A binder for this site on a Streptomyces PqqD family protein has a mixed chemical problem to solve. The surface combines a strand with backbone groups available for hydrogen bonding and helices whose hydrophobic side chains lie beside charged and polar ones. Covering the greasy parts risks taking water away from their polar neighbors. All structures and outcomes here are computed rather than measured, so read each binding effect as a prediction.

The target sequence: MRSENGLETQVLPDGKVDFFLPRTGLRHRCGPTGTLMWIVLQRQDWQPERAAEVLAEQWGIASESLRPEVDAWVSHFHNEGLVRRCSA

The starting antibody Fv, numbered sequentially along each chain: VH: EVQLVQSGAEVKKPGESLKISCKGSGYTFTDYPIGWVRQMPGKGLEWMGDIDMKINIITYSEKFKVQVTISADKSISTAYLQWSSLKASDTAMYYCARAFFDKSDIFNLRFDYWGQGTLVTVSS VL: DIVMTQTPLSLSVTPGQPASISCRSSQSSSEGLSPSSLHWYLQKPGQSPQLLIYKTSNRASGVPDRFSGSGSGTDFTLKISRVEAEDVGVYYCSQSSIISTTFGQGTKVEIK

Computed backbone of the complex, before any changes:
Amino acid sequence: MRSENGLETQVLPDGKVDFFLPRTGLRHRCGPTGTLMWIVLQRQDWQPERAAEVLAEQWGIASESLRPEVDAWVSHFHNEGLVRRCSA
Amino acid sequence: EVQLVQSGAEVKKPGESLKISCKGSGYTFTDYPIGWVRQMPGKGLEWMGDIDMKINIITYSEKFKVQVTISADKSISTAYLQWSSLKASDTAMYYCARAFFDKSDIFNLRFDYWGQGTLVTVSS
Amino acid sequence: DIVMTQTPLSLSVTPGQPASISCRSSQSSSEGLSPSSLHWYLQKPGQSPQLLIYKTSNRASGVPDRFSGSGSGTDFTLKISRVEAEDVGVYYCSQSSIISTTFGQGTKVEIK
Repeated sequence: MRSENGLETQVLPDGKVDFFLPRTGLRHRCGPTGTLMWIVLQRQDWQPERAAEVLAEQWGIASESLRPEVDAWVSHFHNEGLVRRCSA
Repeated sequence: EVQLVQSGAEVKKPGESLKISCKGSGYTFTDYPIGWVRQMPGKGLEWMGDIDMKINIITYSEKFKVQVTISADKSISTAYLQWSSLKASDTAMYYCARAFFDKSDIFNLRFDYWGQGTLVTVSS
Repeated sequence: DIVMTQTPLSLSVTPGQPASISCRSSQSSSEGLSPSSLHWYLQKPGQSPQLLIYKTSNRASGVPDRFSGSGSGTDFTLKISRVEAEDVGVYYCSQSSIISTTFGQGTKVEIK
């Protein structure tokens, strides 16, 4: 997974995130949870088990209990056209 | 050694545009965000925003969101702070700083290296 | 929305005496979806700010052990066990998260 080429991403003061893809005119906005998921997933190279481990440590819970929510966010970002499957 | 080198001091008039720069060296520039911090004469530090070149996210403080544009050119390891129309109240020192974090601890960002500052003077 | 309040705003210290600076956050570092960390910076006269203490109590590289940080929740303290002439400047606390950063108003430390 990687973000779409040319995707513009801006975090708003209230913690929401705006996405804009000029090539297609796509616009999407997520709440603060989506902002956190987007940042953490990208910093973990779109590896959902690593993202779940990082979040679980911060929230003091087991990473396996967060994994389904992280997977759901990855699917959401993909279904909204914000990310694409990529093979080297 | 990590270095952040900023463009030189600027003397401008109200209504003029300006773009100042912050060039990083001694590390992989895109690995860490660059933050911009304003210090008005005799005043404290104010965070303006960050740019994360690796994940292509720009974050603005509420105060500065409509006043400035933050950008970067990854090919020359440079971040930018830009005004379309300067005001006298923009007279200040502007710092860039690297927002460092450990890969195992990505929530604990801190400004570990700072540029030398760019003094911007806006007067009629 | 986070406000960082430092006390005192100014401090005049006899060399060799201790100094203590308080920083209070309007919001706990562990609240909300995005955790945050408390840091301290020193800006010496005519210089850029420098990182002094990170994550409440960790000294940055090259920082002498006379500097210590402590605190939790919303209340944090920077202590200098014996103030030296080179410690003059303005000390800022900062609360930083993955999304935002806020600085305190600063505490000016001078030698009397």

The first design combines heavy-chain F107->V and light-chain P35->T, and computed against the start, it is flat for binding. In CDR-H3, F107 rests against target L36, V40 and V54, whereas the smaller valine only grazes target Q58. Light-chain position 35 contacts that same glutamine as either proline or threonine. Heavy-chain K103 picks up a backbone hydrogen bond to target Q44 and a salt bridge with target D45, which may offset the lost packing. The start remains the parent, meaning the best design so far and the one the next mutations go into.

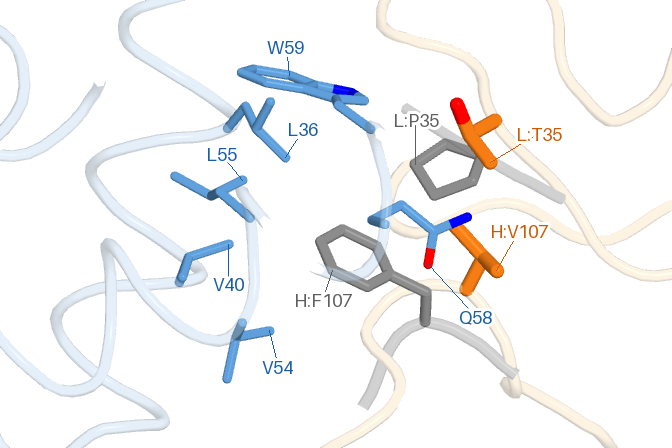
Heavy-chain F107->V and light-chain P35->T near target L36, V40, V54 and Q58, with old side chains gray, new ones orange and target residues blue. Throughout, dashed lines are the polar contacts of just the one model drawn; the text goes by what most predictions agree on, which may be fewer bonds.

The variant with heavy-chain D52->Q and light-chain I98->Q is predicted to underperform the parent by a wide margin. In the parent, both positions engage target R43: D52 forms a salt bridge from CDR-H2, while I98, in CDR-L3, lies against the arginine and target I39. Glutamine supplies neither the charge nor the same nonpolar surface. That is a plausible cause, but the variant cannot be placed reliably on the target, so its contacts are unknown.

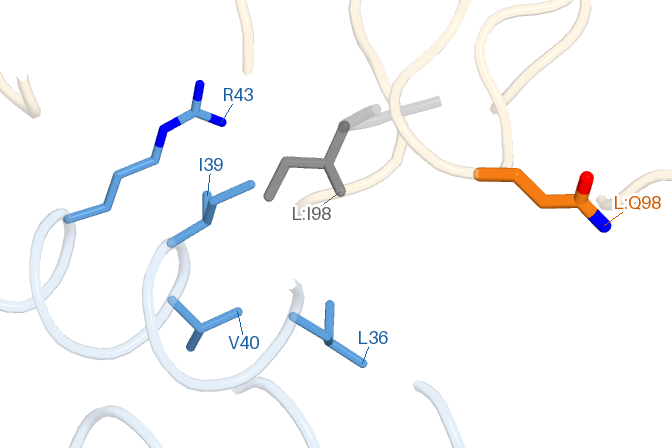
Light-chain I98->Q, drawn on the parent's pose beside target L36, I39, V40 and R43.

Per the model, heavy-chain D52->W with heavy-chain I106->D probably impairs recognition severely. Again there is no trustworthy bound arrangement to inspect. The acid that pairs with target R43 becomes a bulky ring, and a charge replaces the isoleucine covering target V40, R43 and V54. Burying a carboxylate against valines is usually costly, though either mutation could be responsible.

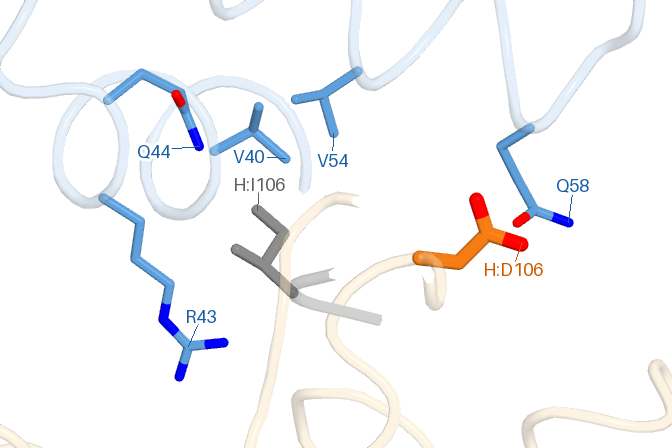
Heavy-chain I106->D, overlaid on the parent's pose with target V40, R43, Q44 and V54.

Judged against the parent, heavy-chain I58->R confers improved predicted binding. This CDR-H2 residue pairs with the target strand through backbone-to-backbone hydrogen bonds to T9 and V11. Arginine makes the same bonds as isoleucine, so the contacts don't explain the gain. The R58 design becomes the parent.

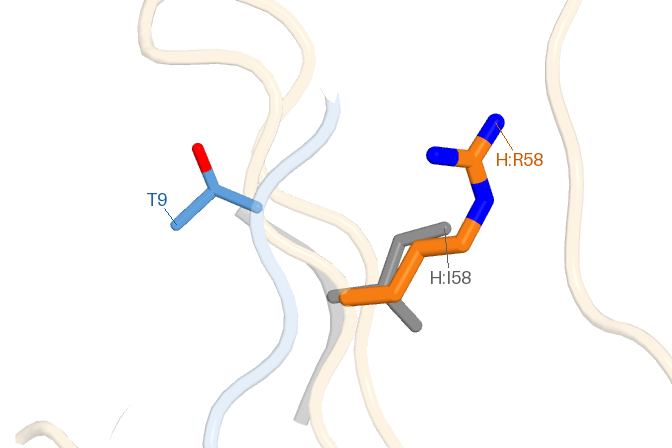
Heavy-chain I58->R next to target T9.

Here's the takeaway for heavy-chain F107->Y: modeled binding holds steady. Phenylalanine in this parent touches target L36, V40, V54 and Q58, and tyrosine keeps only Q58, perhaps because its hydroxyl fits the nonpolar patch poorly. As with valine, heavy-chain K103 gains bonds to target Q44 and D45 that may compensate. The parent keeps F107.

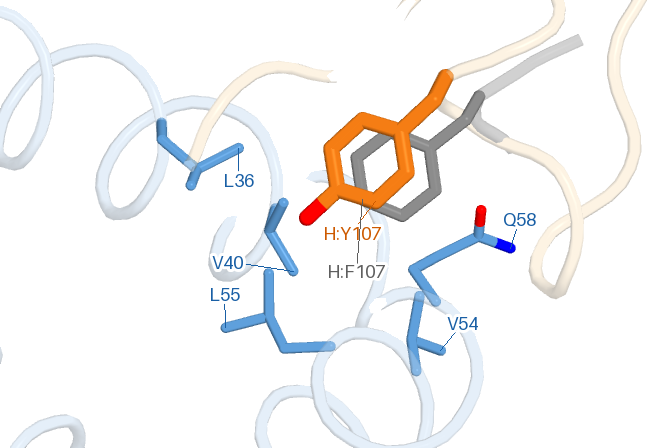
Heavy-chain F107->Y among target L36, V40, V54 and Q58.

Computed against the parent, heavy-chain P33->Q plus heavy-chain I55->Y is neutral for binding. Position 33, in CDR-H1, only brushes target R43 either way. Y55 gives up isoleucine's contact with target I39 but stays against target Q42 and hydrogen bonds to its backbone. Heavy-chain N56 and K103 gain polar contacts, while heavy-chain I57 loses packing and heavy-chain D52 loses its salt bridge. That bridge therefore seems dispensable when other contacts step in. Neither mutation is kept.

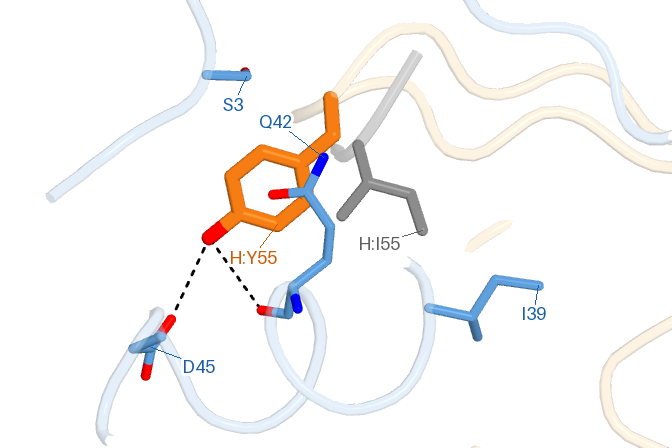
Heavy-chain I55->Y with target I39, Q42 and D45.

Predicted binding of the heavy-chain I106->T, light-chain I98->D variant parallels the parent's. Threonine keeps the packing and backbone hydrogen bond at target R43 but no longer reaches target V40 and V54. The new aspartate still touches target I39 and adds a salt bridge to R43, and heavy-chain K103 again engages target Q44 and D45. It looks like an even trade of hydrophobic contact for polar bonding, and the parent stands.

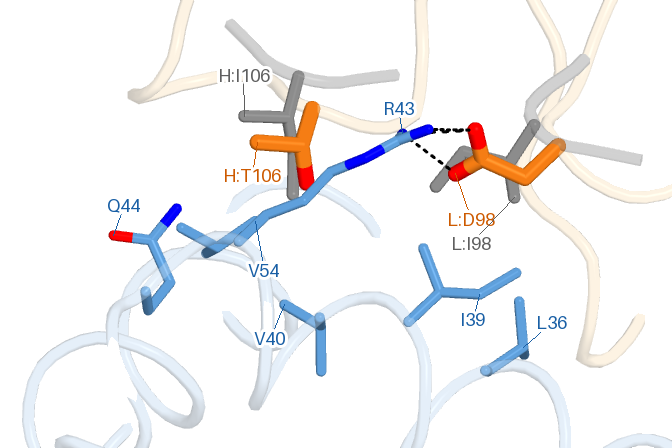
Heavy-chain I106->T and light-chain I98->D around target I39, V40, R43 and V54.

According to the model, heavy-chain I57->M together with light-chain S34->F probably enhances recognition greatly. In CDR-L1, serine hardly reaches target L36, whereas phenylalanine spreads over target G15, P32, T35 and L36. The flexible methionine keeps target T9 and I39 and exchanges W38 for V11, while neighboring heavy-chain N56 gains a backbone-to-backbone hydrogen bond with target T9. Both the surface buried by the ring and the longer strand pairing could contribute, and this design cannot separate them. Both mutations go into the parent.

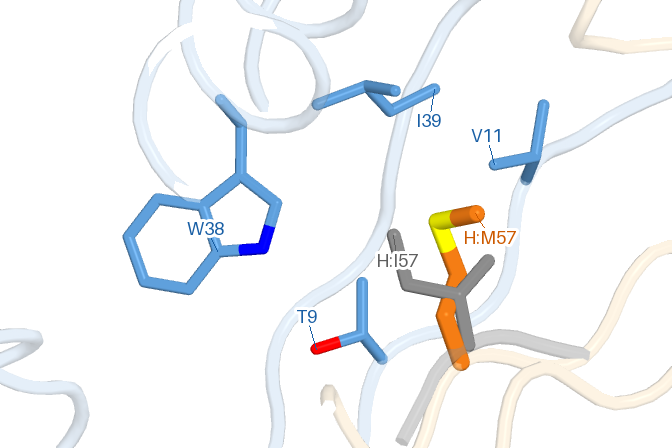
Heavy-chain I57->M beside target T9, V11, W38 and I39.

Relative to that new parent, light-chain I99->L confers diminished predicted binding. The CDR-L3 side chain shifts from target V11 to target G15, and light-chain F34 loses its own contact with that glycine. The two isomers are equal in size, so branching probably matters: leucine seems to abandon one contact and crowd a neighbor out of another. The isoleucine stays.

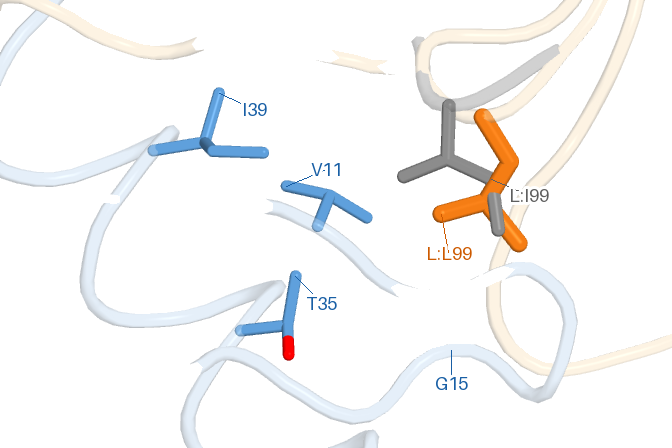
Light-chain I99->L with target V11, G15, T35 and I39.

The takeaway for heavy-chain R58->S with heavy-chain I106->Y is that computed binding deteriorates. Serine preserves the backbone bonds to target T9 and V11. Tyrosine retains target R43 and V54 and adds hydrogen bonds to R43 and Q44, but both it and heavy-chain F107 come off target V40. Light-chain F34 also loses target G15. The added bonds may not repay the lost packing, although removing R58 could matter too. The parent is unchanged.

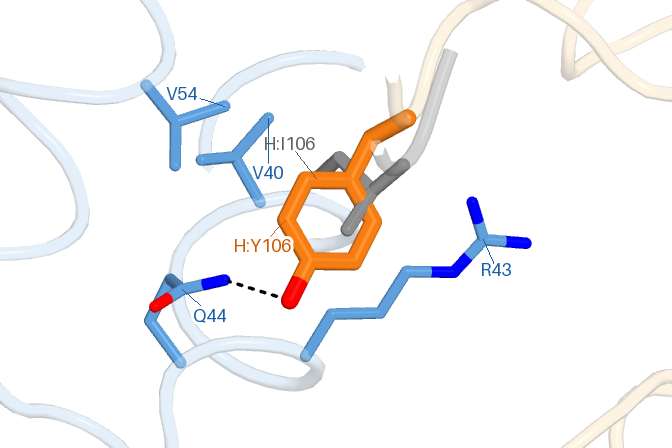
Heavy-chain I106->Y near target V40, R43, Q44 and V54.

Heavy-chain T59->W plus heavy-chain F107->L computes as negative for binding against the parent. Tryptophan contacts target V11 just as threonine does, finding no new partner for its bulk. Leucine keeps target Q58 but lets go of L36, V40 and V54. Valine and tyrosine shed that patch without a net penalty in earlier parents, so leucine cannot simply take the blame. The tryptophan or the different background may matter, and both mutations are dropped.

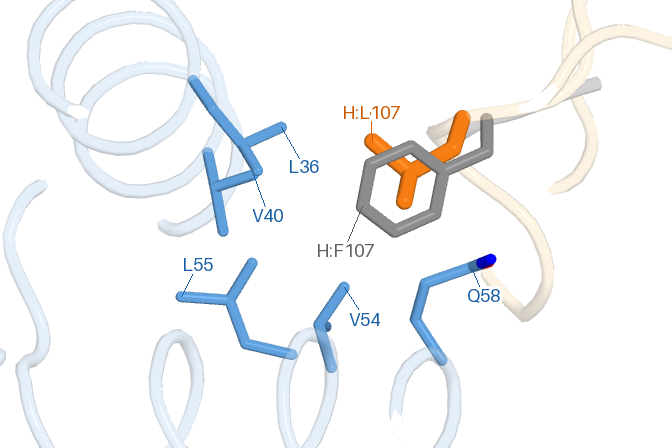
Heavy-chain F107->L alongside target L36, V40, V54 and Q58.

The design carrying heavy-chain I55->Q and light-chain F34->L is expected to underperform the parent. Glutamine holds target Q42 and adds target W38. Leucine, however, keeps only target L36 from the ring's footprint, and adjacent light-chain L33 loses target T33 and L36. Thinner CDR-L1 packing is the likelier explanation, though it isn't isolated here. Neither change carries forward.

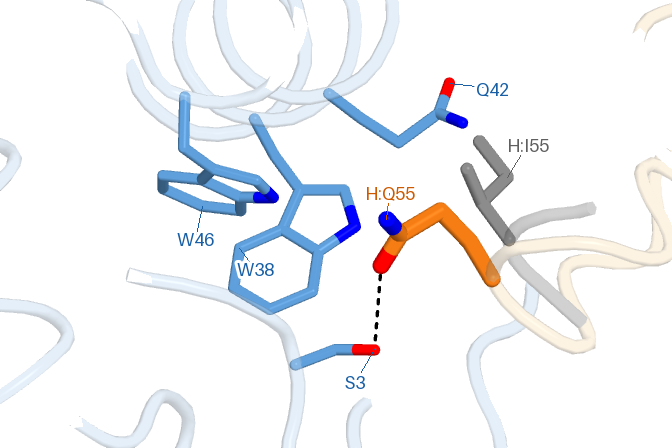
Heavy-chain I55->Q near target W38, Q42 and W46.

Per the model, heavy-chain M57->Q with light-chain P35->K probably impairs recognition. Both keep their partners: target T9, V11 and I39 for position 57, and target Q58 for position 35. But a polar amide now lies against nonpolar side chains, and removing proline may loosen CDR-L1. In keeping with that, light-chain L33 and F34 shuffle their contacts, with F34 leaving target T35. Heavy-chain F107 also loses target V40. The parent stays.

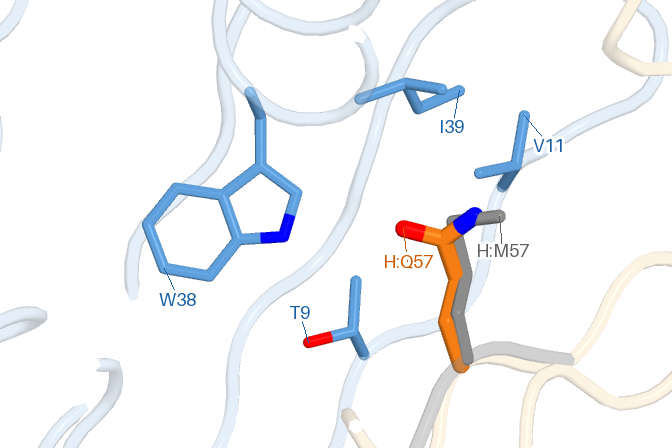
Heavy-chain M57->Q with target T9, V11, W38 and I39.

Judged against the parent, heavy-chain N56->Y plus heavy-chain I106->F gives weaker predicted binding. Asparagine hydrogen bonds to the backbone of target L7 and pairs its own backbone with target T9, while tyrosine merely skims that stretch. Phenylalanine keeps isoleucine's partners, target V40, R43 and V54, though light-chain F34 slips off target G15. The lost hydrogen bonds are the most visible suspect, and the pair is set aside.

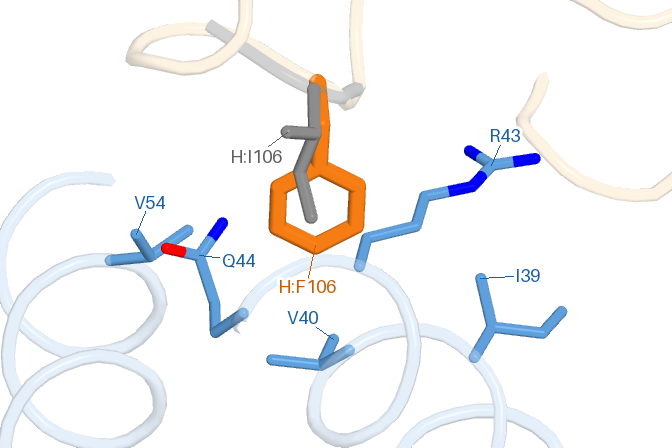
Heavy-chain I106->F among target I39, V40, R43 and V54.

Here's the takeaway for heavy-chain I106->Y with heavy-chain L109->W: modeled binding declines. This time tyrosine sits on target I39 and R43, leaving V40 and V54. L109 makes only glancing contact with that arginine, and tryptophan finds no consistent partner at all. Light-chain F34 again loses target G15. The extra bulk in CDR-H3 appears to disturb the fit, so the parent is retained.

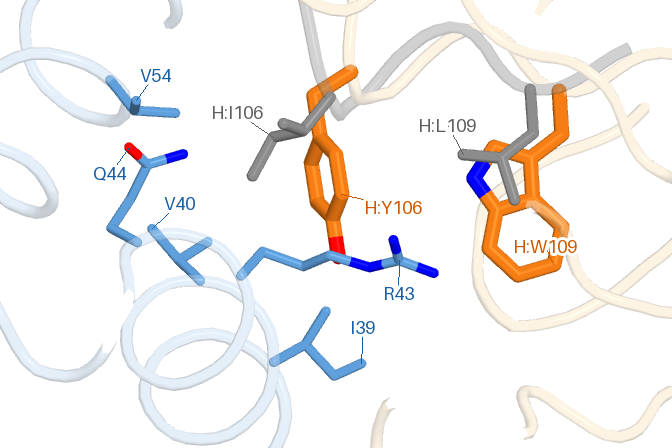
Heavy-chain I106->Y and L109->W with target I39, V40, R43 and V54.

Computed against the parent, heavy-chain R58->I plus heavy-chain A99->I is positive for binding. Position 58 returns to its starting residue with the same backbone bonds to target T9 and V11. Position 99, at the base of CDR-H3, has no persistent target contact before or after, so the contacts offer no explanation. A larger side chain there might brace the loop from within, but that is conjecture. This design becomes the parent.

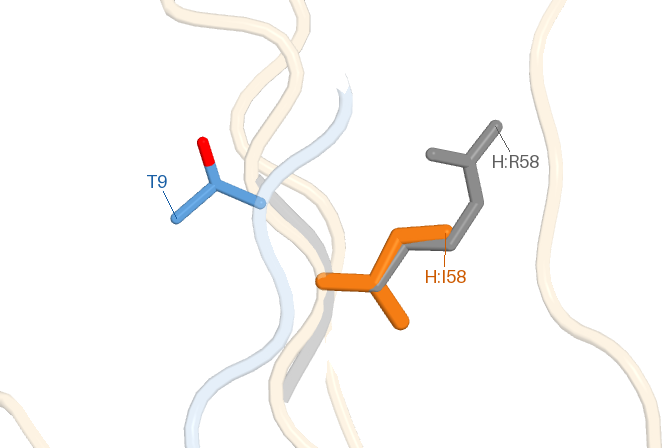
Heavy-chain R58->I beside target T9.

The heavy-chain K103->M, light-chain L33->V variant falls short of the parent in predicted binding. Methionine leans on target R43 but forfeits lysine's salt bridge with target D45 and its backbone hydrogen bond to target Q44. The shorter valine keeps target P32 and L36 and loses T33. Either loss could contribute, and new contacts from heavy-chain N56 and K65 to target T9 and P13 apparently don't make up the difference. Neither mutation is adopted.

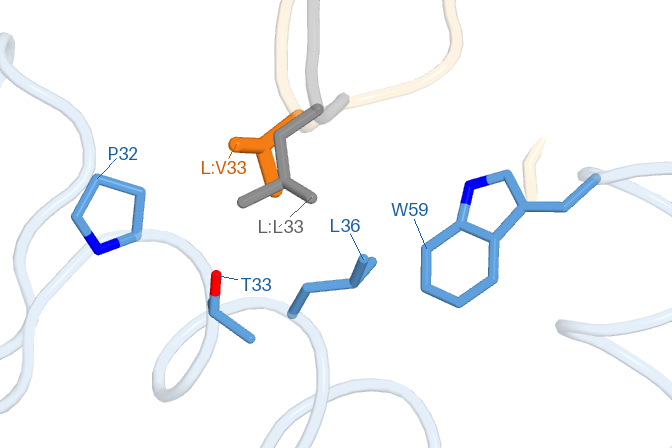
Light-chain L33->V near target P32, T33 and L36.

The best design overall differs from the start by heavy-chain I57->M, heavy-chain A99->I and light-chain S34->F. It is predicted to bind far better than the start, and its interface is modeled with confidence.

Its sequence: VH: EVQLVQSGAEVKKPGESLKISCKGSGYTFTDYPIGWVRQMPGKGLEWMGDIDMKINMITYSEKFKVQVTISADKSISTAYLQWSSLKASDTAMYYCARIFFDKSDIFNLRFDYWGQGTLVTVSS VL: DIVMTQTPLSLSVTPGQPASISCRSSQSSSEGLFPSSLHWYLQKPGQSPQLLIYKTSNRASGVPDRFSGSGSGTDFTLKISRVEAEDVGVYYCSQSSIISTTFGQGTKVEIK

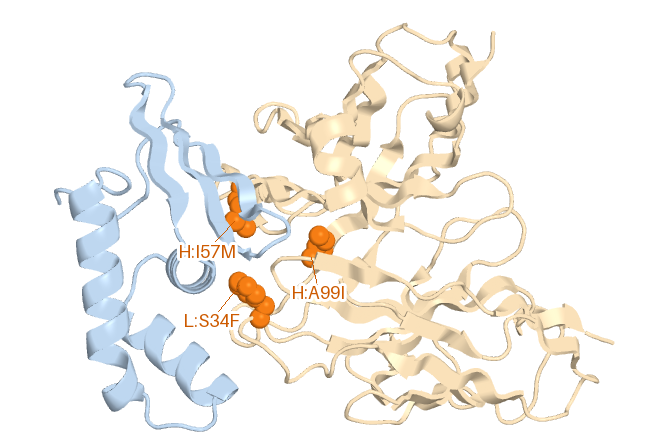
The whole final complex, with the target pale blue, the binder pale orange and side chains that differ from the start as orange spheres.

For this target, the predictions favor a binder that pairs with the strand and covers the nonpolar helical surface beside it. Along target T9 and V11, that means backbone hydrogen bonds from heavy-chain N56 and position 58, where several side chains preserve the pairing, with heavy-chain M57 and light-chain I99 supplying hydrophobic contact. Over target P32, T35 and L36, they favor an aromatic ring at light-chain 34, flanked by L33 and P35. Heavy-chain I106 and F107 cover target V40 and V54, with 107 tolerating some substitution. At the polar edge, the favored design matches target R43 with heavy-chain D52 and target D45 with heavy-chain K103.

The predictions argue against leucine at light-chain 99. With less certainty, because the mutations come in pairs, they also disfavor aromatics or aspartate at heavy-chain 106, bulky rings at heavy-chain 56 and 59, a polar amide at heavy-chain 57, and smaller side chains at light-chain 33 and 34. Above all, avoid removing the acid at heavy-chain 52 together with a hydrophobic neighbor of target R43, the combination shared by the largest predicted losses.